The chemical problem at this site is that greasy and positively charged side chains sit side by side along an exposed β-strand. A binder has to satisfy that strand's backbone hydrogen bonds while accommodating leucine, isoleucine and valine interspersed with lysine and arginine. The target is an abortive infection system antitoxin of the AbiGi family from Leyella stercorea, possibly just one domain of it.

Target sequence: MNLIQETMAISANTLFRFVTDIKWLKKVLEDCAFEPRYSIEYDKEQEDGSYDAIPMVCFCDITLTEIKEHVKDYGCYGIGLAKQWAKNNVSPVIYFNNKLSLVKTIYEKLNEKLNETTLDSQSIFLFCLLKKYYGYTWSSAIGNKKQKILYNEREWRFVQRKISPKILRIKVIRRRTSVMKTKRLNIKV

Starting minibinder, 66 residues: SDFDRLARIGEELVREYDEIRRAIVIEDPDGKVTMIIERADGTKKILENIPPEIVDARDLIELVRQ

Backbone model:
């Protein structure tokens, strides 16, 4: 079955989740449930080059005119959810400026305590909803992280609230590709 | 920390052993470290409870080859 790659114009009453492969869409429909998966927070690299991974399900609150750009990064198979359901189960991301701001300060204090002390569940939940306005995110199109205005996605997240989510610290180590193997670059800089 | 130590060993492992394509080092909030070692052939080895006596890639590769 070929799903229509474009969605119909819909009011701001619907949240969308896009996936790159129809099998993921079928799994959600068969399960009648979304399965949280660990997502790496590329917008917040730690000093040692590690990242946090948060177990969540992501949705976006985008308009029809924004859909074409969005599907380039996340896939063209989508499922819509009524915001009436969403307001009981998902929360909008809270974006902060990379410069001095109250929310940035809150993030930094939570980040320090996450590593050194046990936070209460509400503080951990808040931590899981914080995102930079502008920063790195993963791009399937290029197979790497890229910078973008993250606020434009208007992300909403489901994060498990009954039991505090376990946030993982992750470092991914890959064999470095030799720059000289791409000799056709020819020092253009 | 175990995370910092194993991250450095993972870098050494990937650099020095062609049979290793990628290493992922994961620390949970309790401080338990897991390594997922992806080999060049695409197979994976998951290592948990790595002893503190493992101090370099020469030691670690033996666990990966098991």

All structures and binding outcomes here are computer predictions, not measurements.

In the starting design, the binder's first strand pairs with the target's strand: binder Arg21, Ala23, Val25 and Glu27 make backbone hydrogen bonds to target Arg175, Ile173, Lys171 and Arg169, respectively. The binder's first helix lies alongside, and the loop after it meets target Arg175. Each design is compared with the parent, meaning the best design so far.

## Design 1: p.Phe3Glu

With p.Phe3Glu in the first helix, predicted binding is much weaker. The parent's ring rests against target Ser50 and Arg169, whereas the mutant cannot be placed reliably on the target. Glutamate might look like a natural partner for arginine, but its charge apparently cannot replace a broad, flat packing surface.

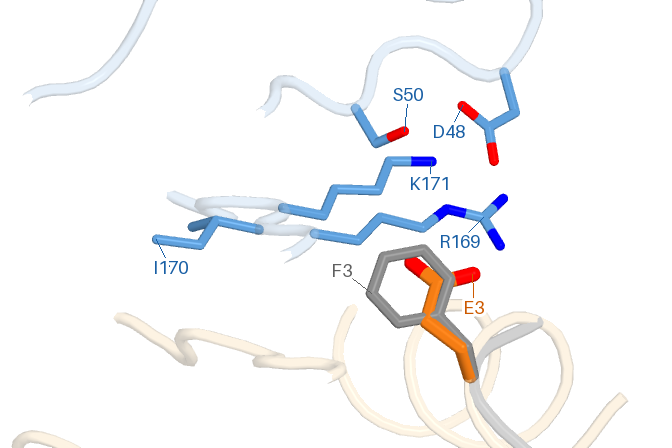
Binder p.Phe3Glu laid onto the parent's pose, with the old side chain gray, the new one orange, and target residues including Ser50 and Arg169 blue. In every panel, a dashed line is a polar contact in that particular model; only those that persist from model to model count as bonds in the text.

## Design 2: p.Ile24Gln

The first-strand mutation p.Ile24Gln comes out behind in the prediction. Isoleucine sits against target Val172; glutamine contacts target Ile170 instead, and the binder shifts. A polar amide is probably a poorer match for this hydrophobic face of the strand.

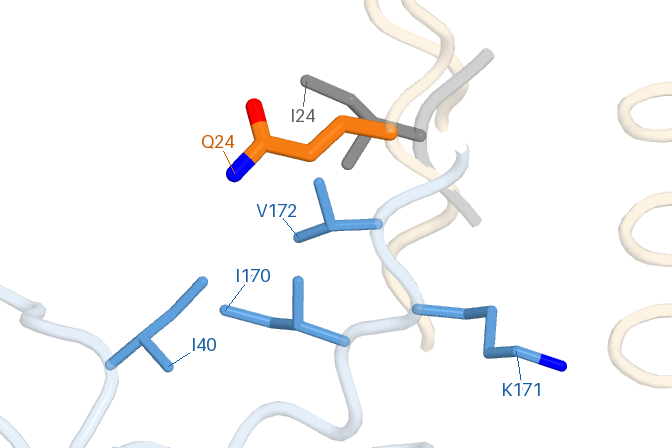
Binder p.Ile24Gln with target Ile40, Ile170, Lys171 and Val172.

## Design 3: p.Ala23Lys

Next door, p.Ala23Lys falls far behind in the prediction. Ala23 pairs through its backbone with target Ile173, and with lysine no dependable complex emerges. Lysine can make the same backbone bonds, so the likely trouble is its side chain, which brings positive charge to a hydrophobic spot on an already basic strand.

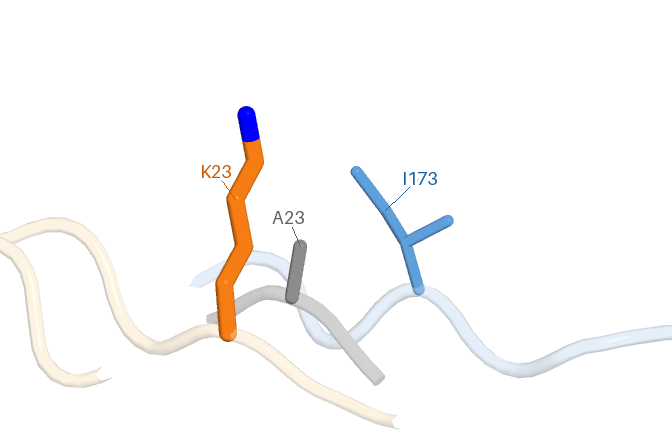
Binder p.Ala23Lys laid onto the parent's pose beside target Ile173.

## Design 4: p.Ala7Asp

Predicted binding is weaker with p.Ala7Asp in the first helix. Alanine only grazes target Lys171 and Ile173. Aspartate gains a salt bridge to that lysine, but the backbone bond between binder Arg21 and target Arg175 disappears. The new ion pair may not repay that loss plus the cost of stripping water from a carboxylate near isoleucine.

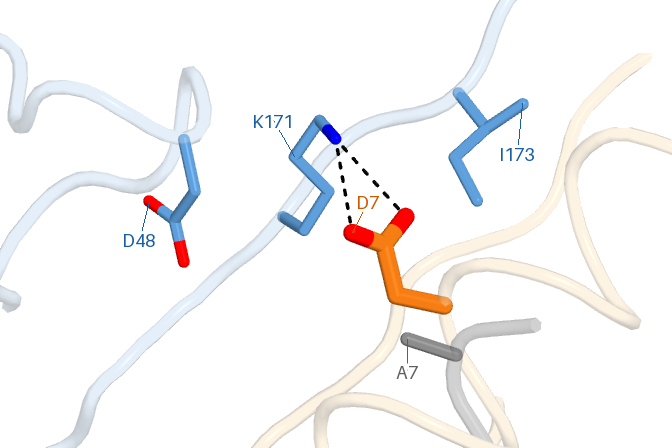
Binder p.Ala7Asp with target Asp48, Lys171 and Ile173.

## Design 5: p.Arg15Phe and p.Glu27Pro

Combining p.Arg15Phe in the helix with p.Glu27Pro in the strand makes predicted binding much weaker. In the parent, Arg15 hardly reaches target Arg175, while Glu27 holds target Arg169 by both a backbone bond and a salt bridge. The mutant has no trustworthy placement. Proline is the likelier culprit on chemical grounds, though this design cannot separate the mutations.

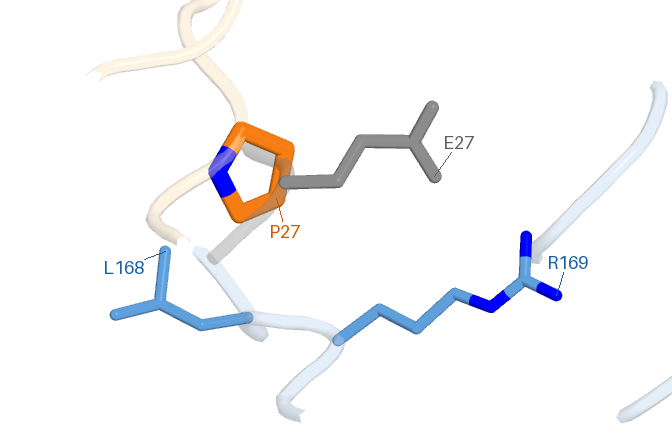
Binder p.Glu27Pro laid onto the parent's pose near target Leu168 and Arg169.

## Design 6: p.Val14Ala

Trimming the helix with p.Val14Ala leaves the design behind in the prediction. Valine nestles against target Ile173, Arg174 and Arg175. Alanine keeps the backbone hydrogen bond to Arg175 but gives up the packing. Binder Arg15 gains a backbone bond to the same arginine, which seems not to compensate for the missing nonpolar contact.

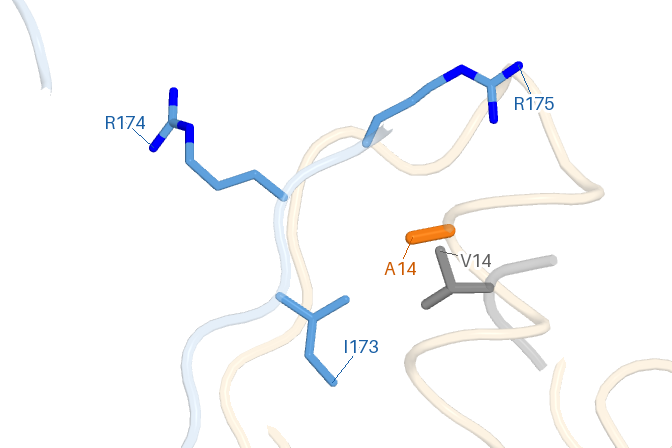
Binder p.Val14Ala with target Ile173, Arg174 and Arg175.

## Design 7: p.Phe3Leu

The mutation p.Phe3Leu gives much weaker predicted binding. Where phenylalanine covers target Ser50 and Arg169, leucine yields no convincing bound arrangement. Since glutamate also fares badly, this suggests that the position needs the ring's size or flat shape, and that hydrophobicity alone is insufficient.

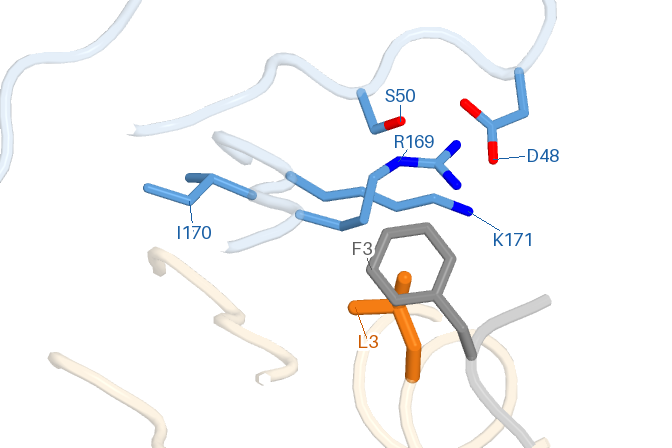
Binder p.Phe3Leu with target residues including Ser50 and Arg169.

## Design 8: p.Glu27Pro

On its own, p.Glu27Pro comes out far behind in the prediction. The binder's placement is again uncertain, so this mutation does not need p.Arg15Phe to do its damage. Proline has neither a backbone NH nor a carboxylate, which plausibly undoes both the strand pairing and the salt bridge with target Arg169.

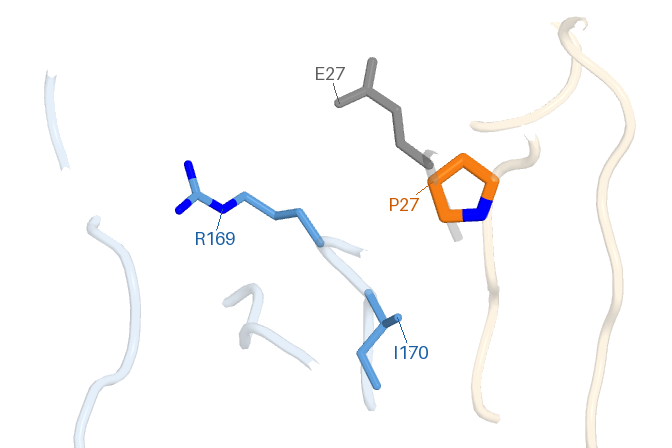
Binder p.Glu27Pro with target Arg169 and Ile170.

## Design 9: p.Arg22Met

With p.Arg22Met in the first strand, predicted binding is stronger, and this design becomes the parent. Arg22 lies against target Val172 and Arg174, putting like charges close together. Methionine keeps that packing with a long, neutral side chain, so relief of repulsion is the likely benefit. Elsewhere, binder Ile26 picks up target Ile187, while binder Arg21 loses its backbone bond to target Arg175, which is evidently dispensable here.

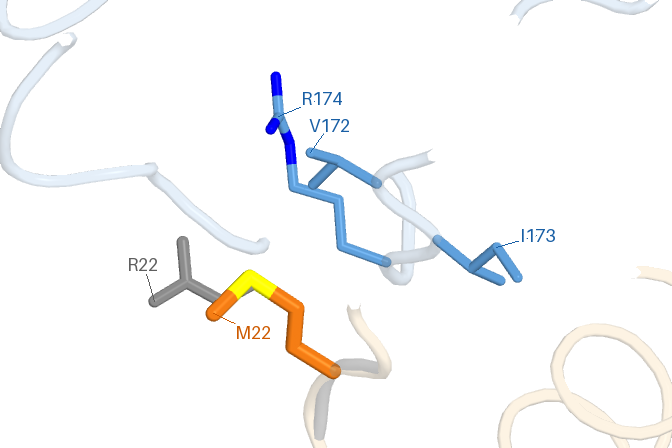
Binder p.Arg22Met, with the old binder laid onto the new pose, beside target Val172, Ile173 and Arg174.

## Design 10: p.Ile26Trp

Further along the strand, p.Ile26Trp lands far behind the new parent in the prediction. Both side chains contact target Leu168, Ile170 and Ile187, and binder Ile24 even gains contact with target Ile170. The contacts do not explain the drop, although the bulky indole may fit awkwardly.

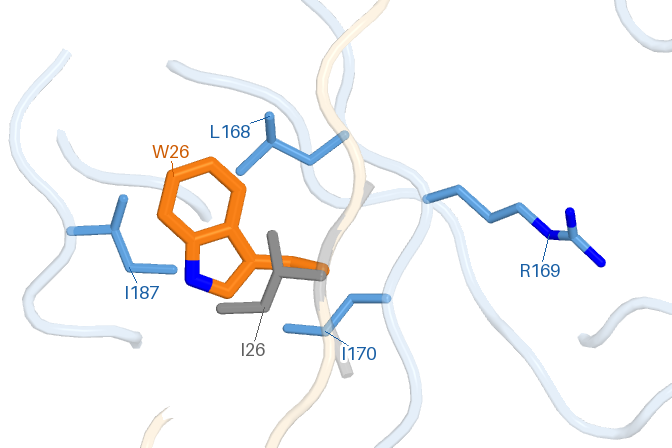
Binder p.Ile26Trp with target Leu168, Arg169, Ile170 and Ile187.

## Design 11: p.Met22Arg and p.Ile24Arg

Predicted binding is much weaker when the reversion p.Met22Arg accompanies p.Ile24Arg. Position 22 still touches target Val172 and Arg174, and position 24 now reaches target Ile170 as well as Val172, while binder Ile26 loses target Ile187. Adding positive charge opposite a basic strand is probably unfavorable even with packing preserved, but each mutation's share is unknown.

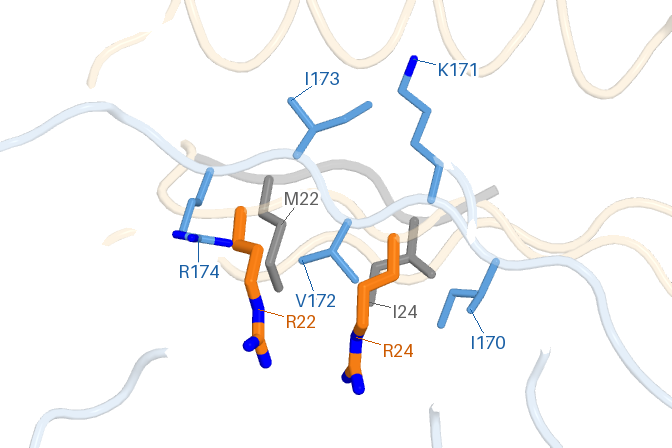
Binder p.Met22Arg and p.Ile24Arg along target Ile170 through Arg174.

## Design 12: p.Ala7Leu and p.Ala23Pro

The pair p.Ala7Leu and p.Ala23Pro comes out far behind in the prediction. No reliable complex forms to compare with the parent, where Ala7 skims target Lys171 and Ile173 and Ala23 pairs with the Ile173 backbone. Proline would be expected to disrupt that pairing, and leucine could crowd the helix against the target. Either or both may be responsible.

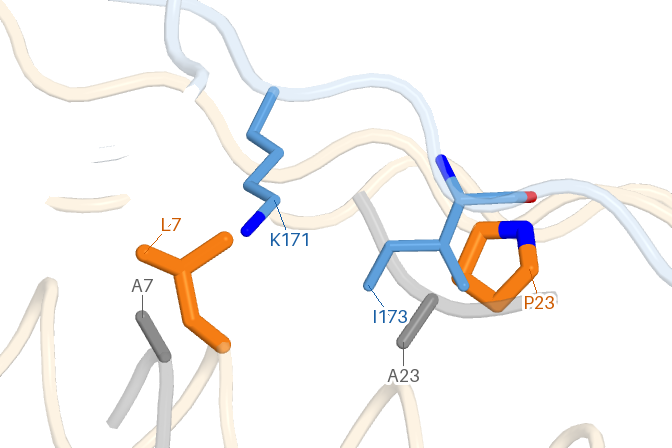
Binder p.Ala23Pro and p.Ala7Leu with target Lys171 and Ile173.

## Design 13: p.Phe3Ser and p.Ile20Leu

Together, p.Phe3Ser and the loop mutation p.Ile20Leu make predicted binding much weaker. In this parent Phe3 contacts target Ser50, Arg169 and Ile170; serine makes no lasting contact. Leu20 keeps the backbone bond to target Arg175. Further away, binder Glu11 loses its salt bridge to target Lys171, and binder Val14 and Ile26 lose contact with target Arg174 and Ile187, respectively. Given the earlier results at position 3, removing the ring is the likelier cause, though it is not isolated here.

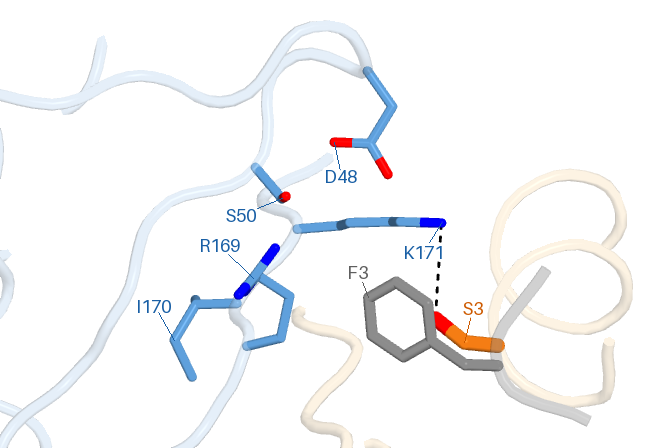
Binder p.Phe3Ser with target residues including Ser50, Arg169 and Ile170.

## Design 14: p.Asp18Gly and p.Lys44Arg

Combining p.Asp18Gly in the loop with p.Lys44Arg in the third strand puts the design ahead in the prediction, and both join Met22 in the parent. Asp18 forms a salt bridge with target Arg175, which glycine only brushes. Neither residue at position 44 consistently touches the target. The contacts therefore offer no explanation: glycine might let the loop relax, or arginine might help the binder's own fold, but neither can be credited alone.

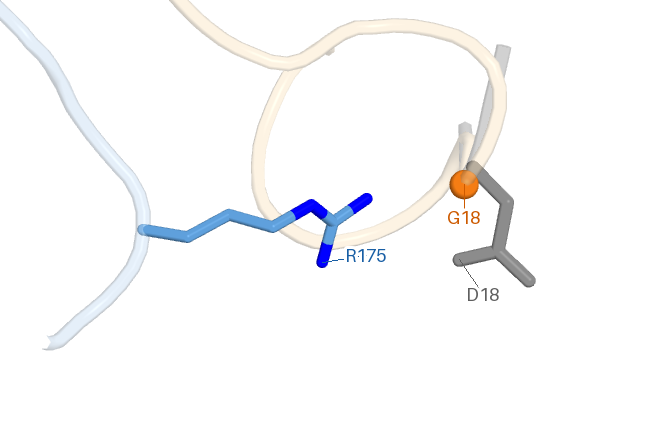
Binder p.Asp18Gly beside target Arg175.

## Design 15: p.Ala23Leu and p.Ile26Thr

The strand mutations p.Ala23Leu and p.Ile26Thr come out about level in the prediction and are not kept. Leu23 retains the backbone bond to target Ile173 and adds side-chain packing there. Thr26 keeps contact with target Ile170 but lets go of Leu168. Binder Phe3 also gains target Ile170, while binder Tyr17 loses its backbone bond to target Arg175. Gains and losses may cancel, or both mutations may be nearly neutral. Leucine's fit suggests that lysine's problem at position 23 is more than size.

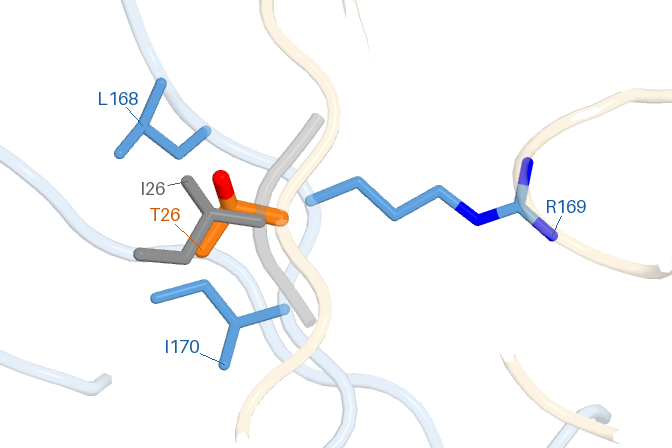
Binder p.Ile26Thr with target Leu168, Arg169 and Ile170.

## Design 16: p.Phe3Tyr and p.Glu11Phe

With p.Phe3Tyr and p.Glu11Phe in the helix, predicted binding is much weaker. The parent sets Phe3 against target Ser50 and Arg169, and its Glu11 bridges to target Lys171 while touching Ile173. The mutant finds no well-defined position. Losing the carboxylate could be costly, as could adding a hydroxyl to the ring, so this does not settle whether tyrosine alone is tolerated.

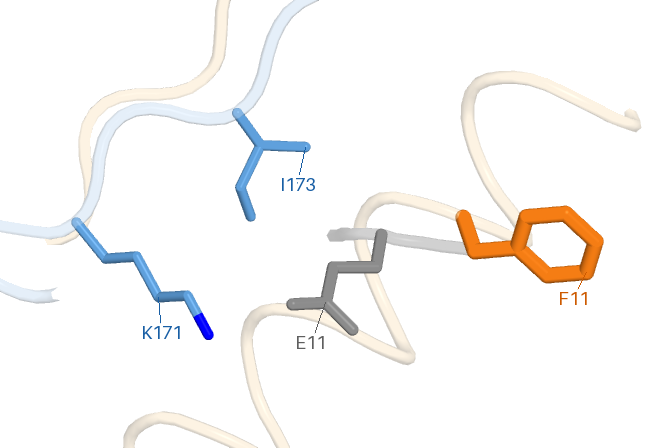
Binder p.Glu11Phe laid onto the parent's pose near target Lys171 and Ile173.

## Design 17: p.Ile26Trp

On the current parent, p.Ile26Trp again comes out far behind in the prediction. Isoleucine here contacts target Leu168 and Ile170, and tryptophan extends to target Ile187 as well. The contacts still do not account for the result, but seeing it on two backgrounds supports the idea that indole suits this position poorly.

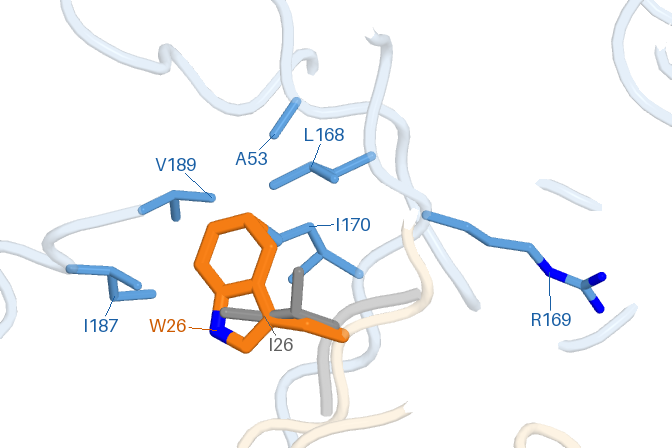
Binder p.Ile26Trp with target residues including Leu168, Ile170 and Ile187.

## What the target asks of a binder

The best design overall is design 14, carrying p.Asp18Gly, p.Arg22Met and p.Lys44Arg. It comes out far ahead of the start in the prediction, and its interface is modelled with confidence.

Final sequence: SDFDRLARIGEELVREYGEIRMAIVIEDPDGKVTMIIERADGTRKILENIPPEIVDARDLIELVRQ

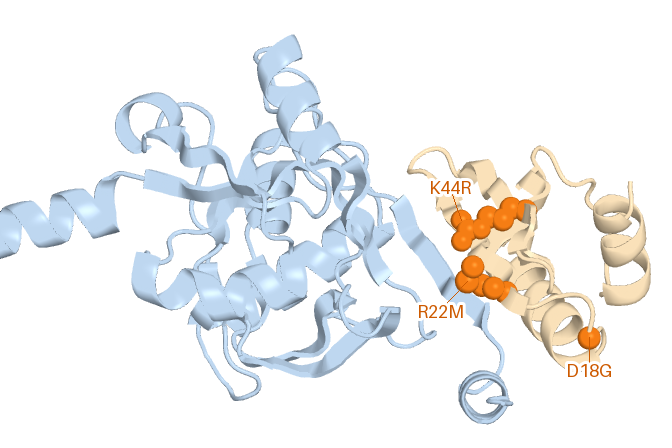
The final complex, with the target pale blue, the binder pale orange, and side chains that differ from the start as orange spheres.

The predictions favor a binder strand that pairs with the target's backbone through positions 23, 25 and 27. Between these, they favor uncharged side chains: methionine at 22 against target Val172 and Arg174, isoleucine at 24 against target Val172, and a modest side chain such as isoleucine at 26 against target Leu168 and Ile170. Position 23 takes alanine, or leucine at least when paired with Thr26.

On the binder's helix, the preference is for phenylalanine at 3, over target Ser50 and Arg169, and for valine rather than alanine at 14. The best design keeps its acidic Asp4 and Glu27 paired with target Arg169, and Glu11 with target Lys171. Its loop holds target Arg175 through backbone bonds from Tyr17 and Ile20, without needing a salt bridge from position 18. Binder Gly18 and Arg44 are supported only as a pair.

The predictions argue against proline in the pairing strand, positive charge at binder positions 22 to 24, glutamine at 24, tryptophan at 26, aspartate at 7, and removing the ring at 3.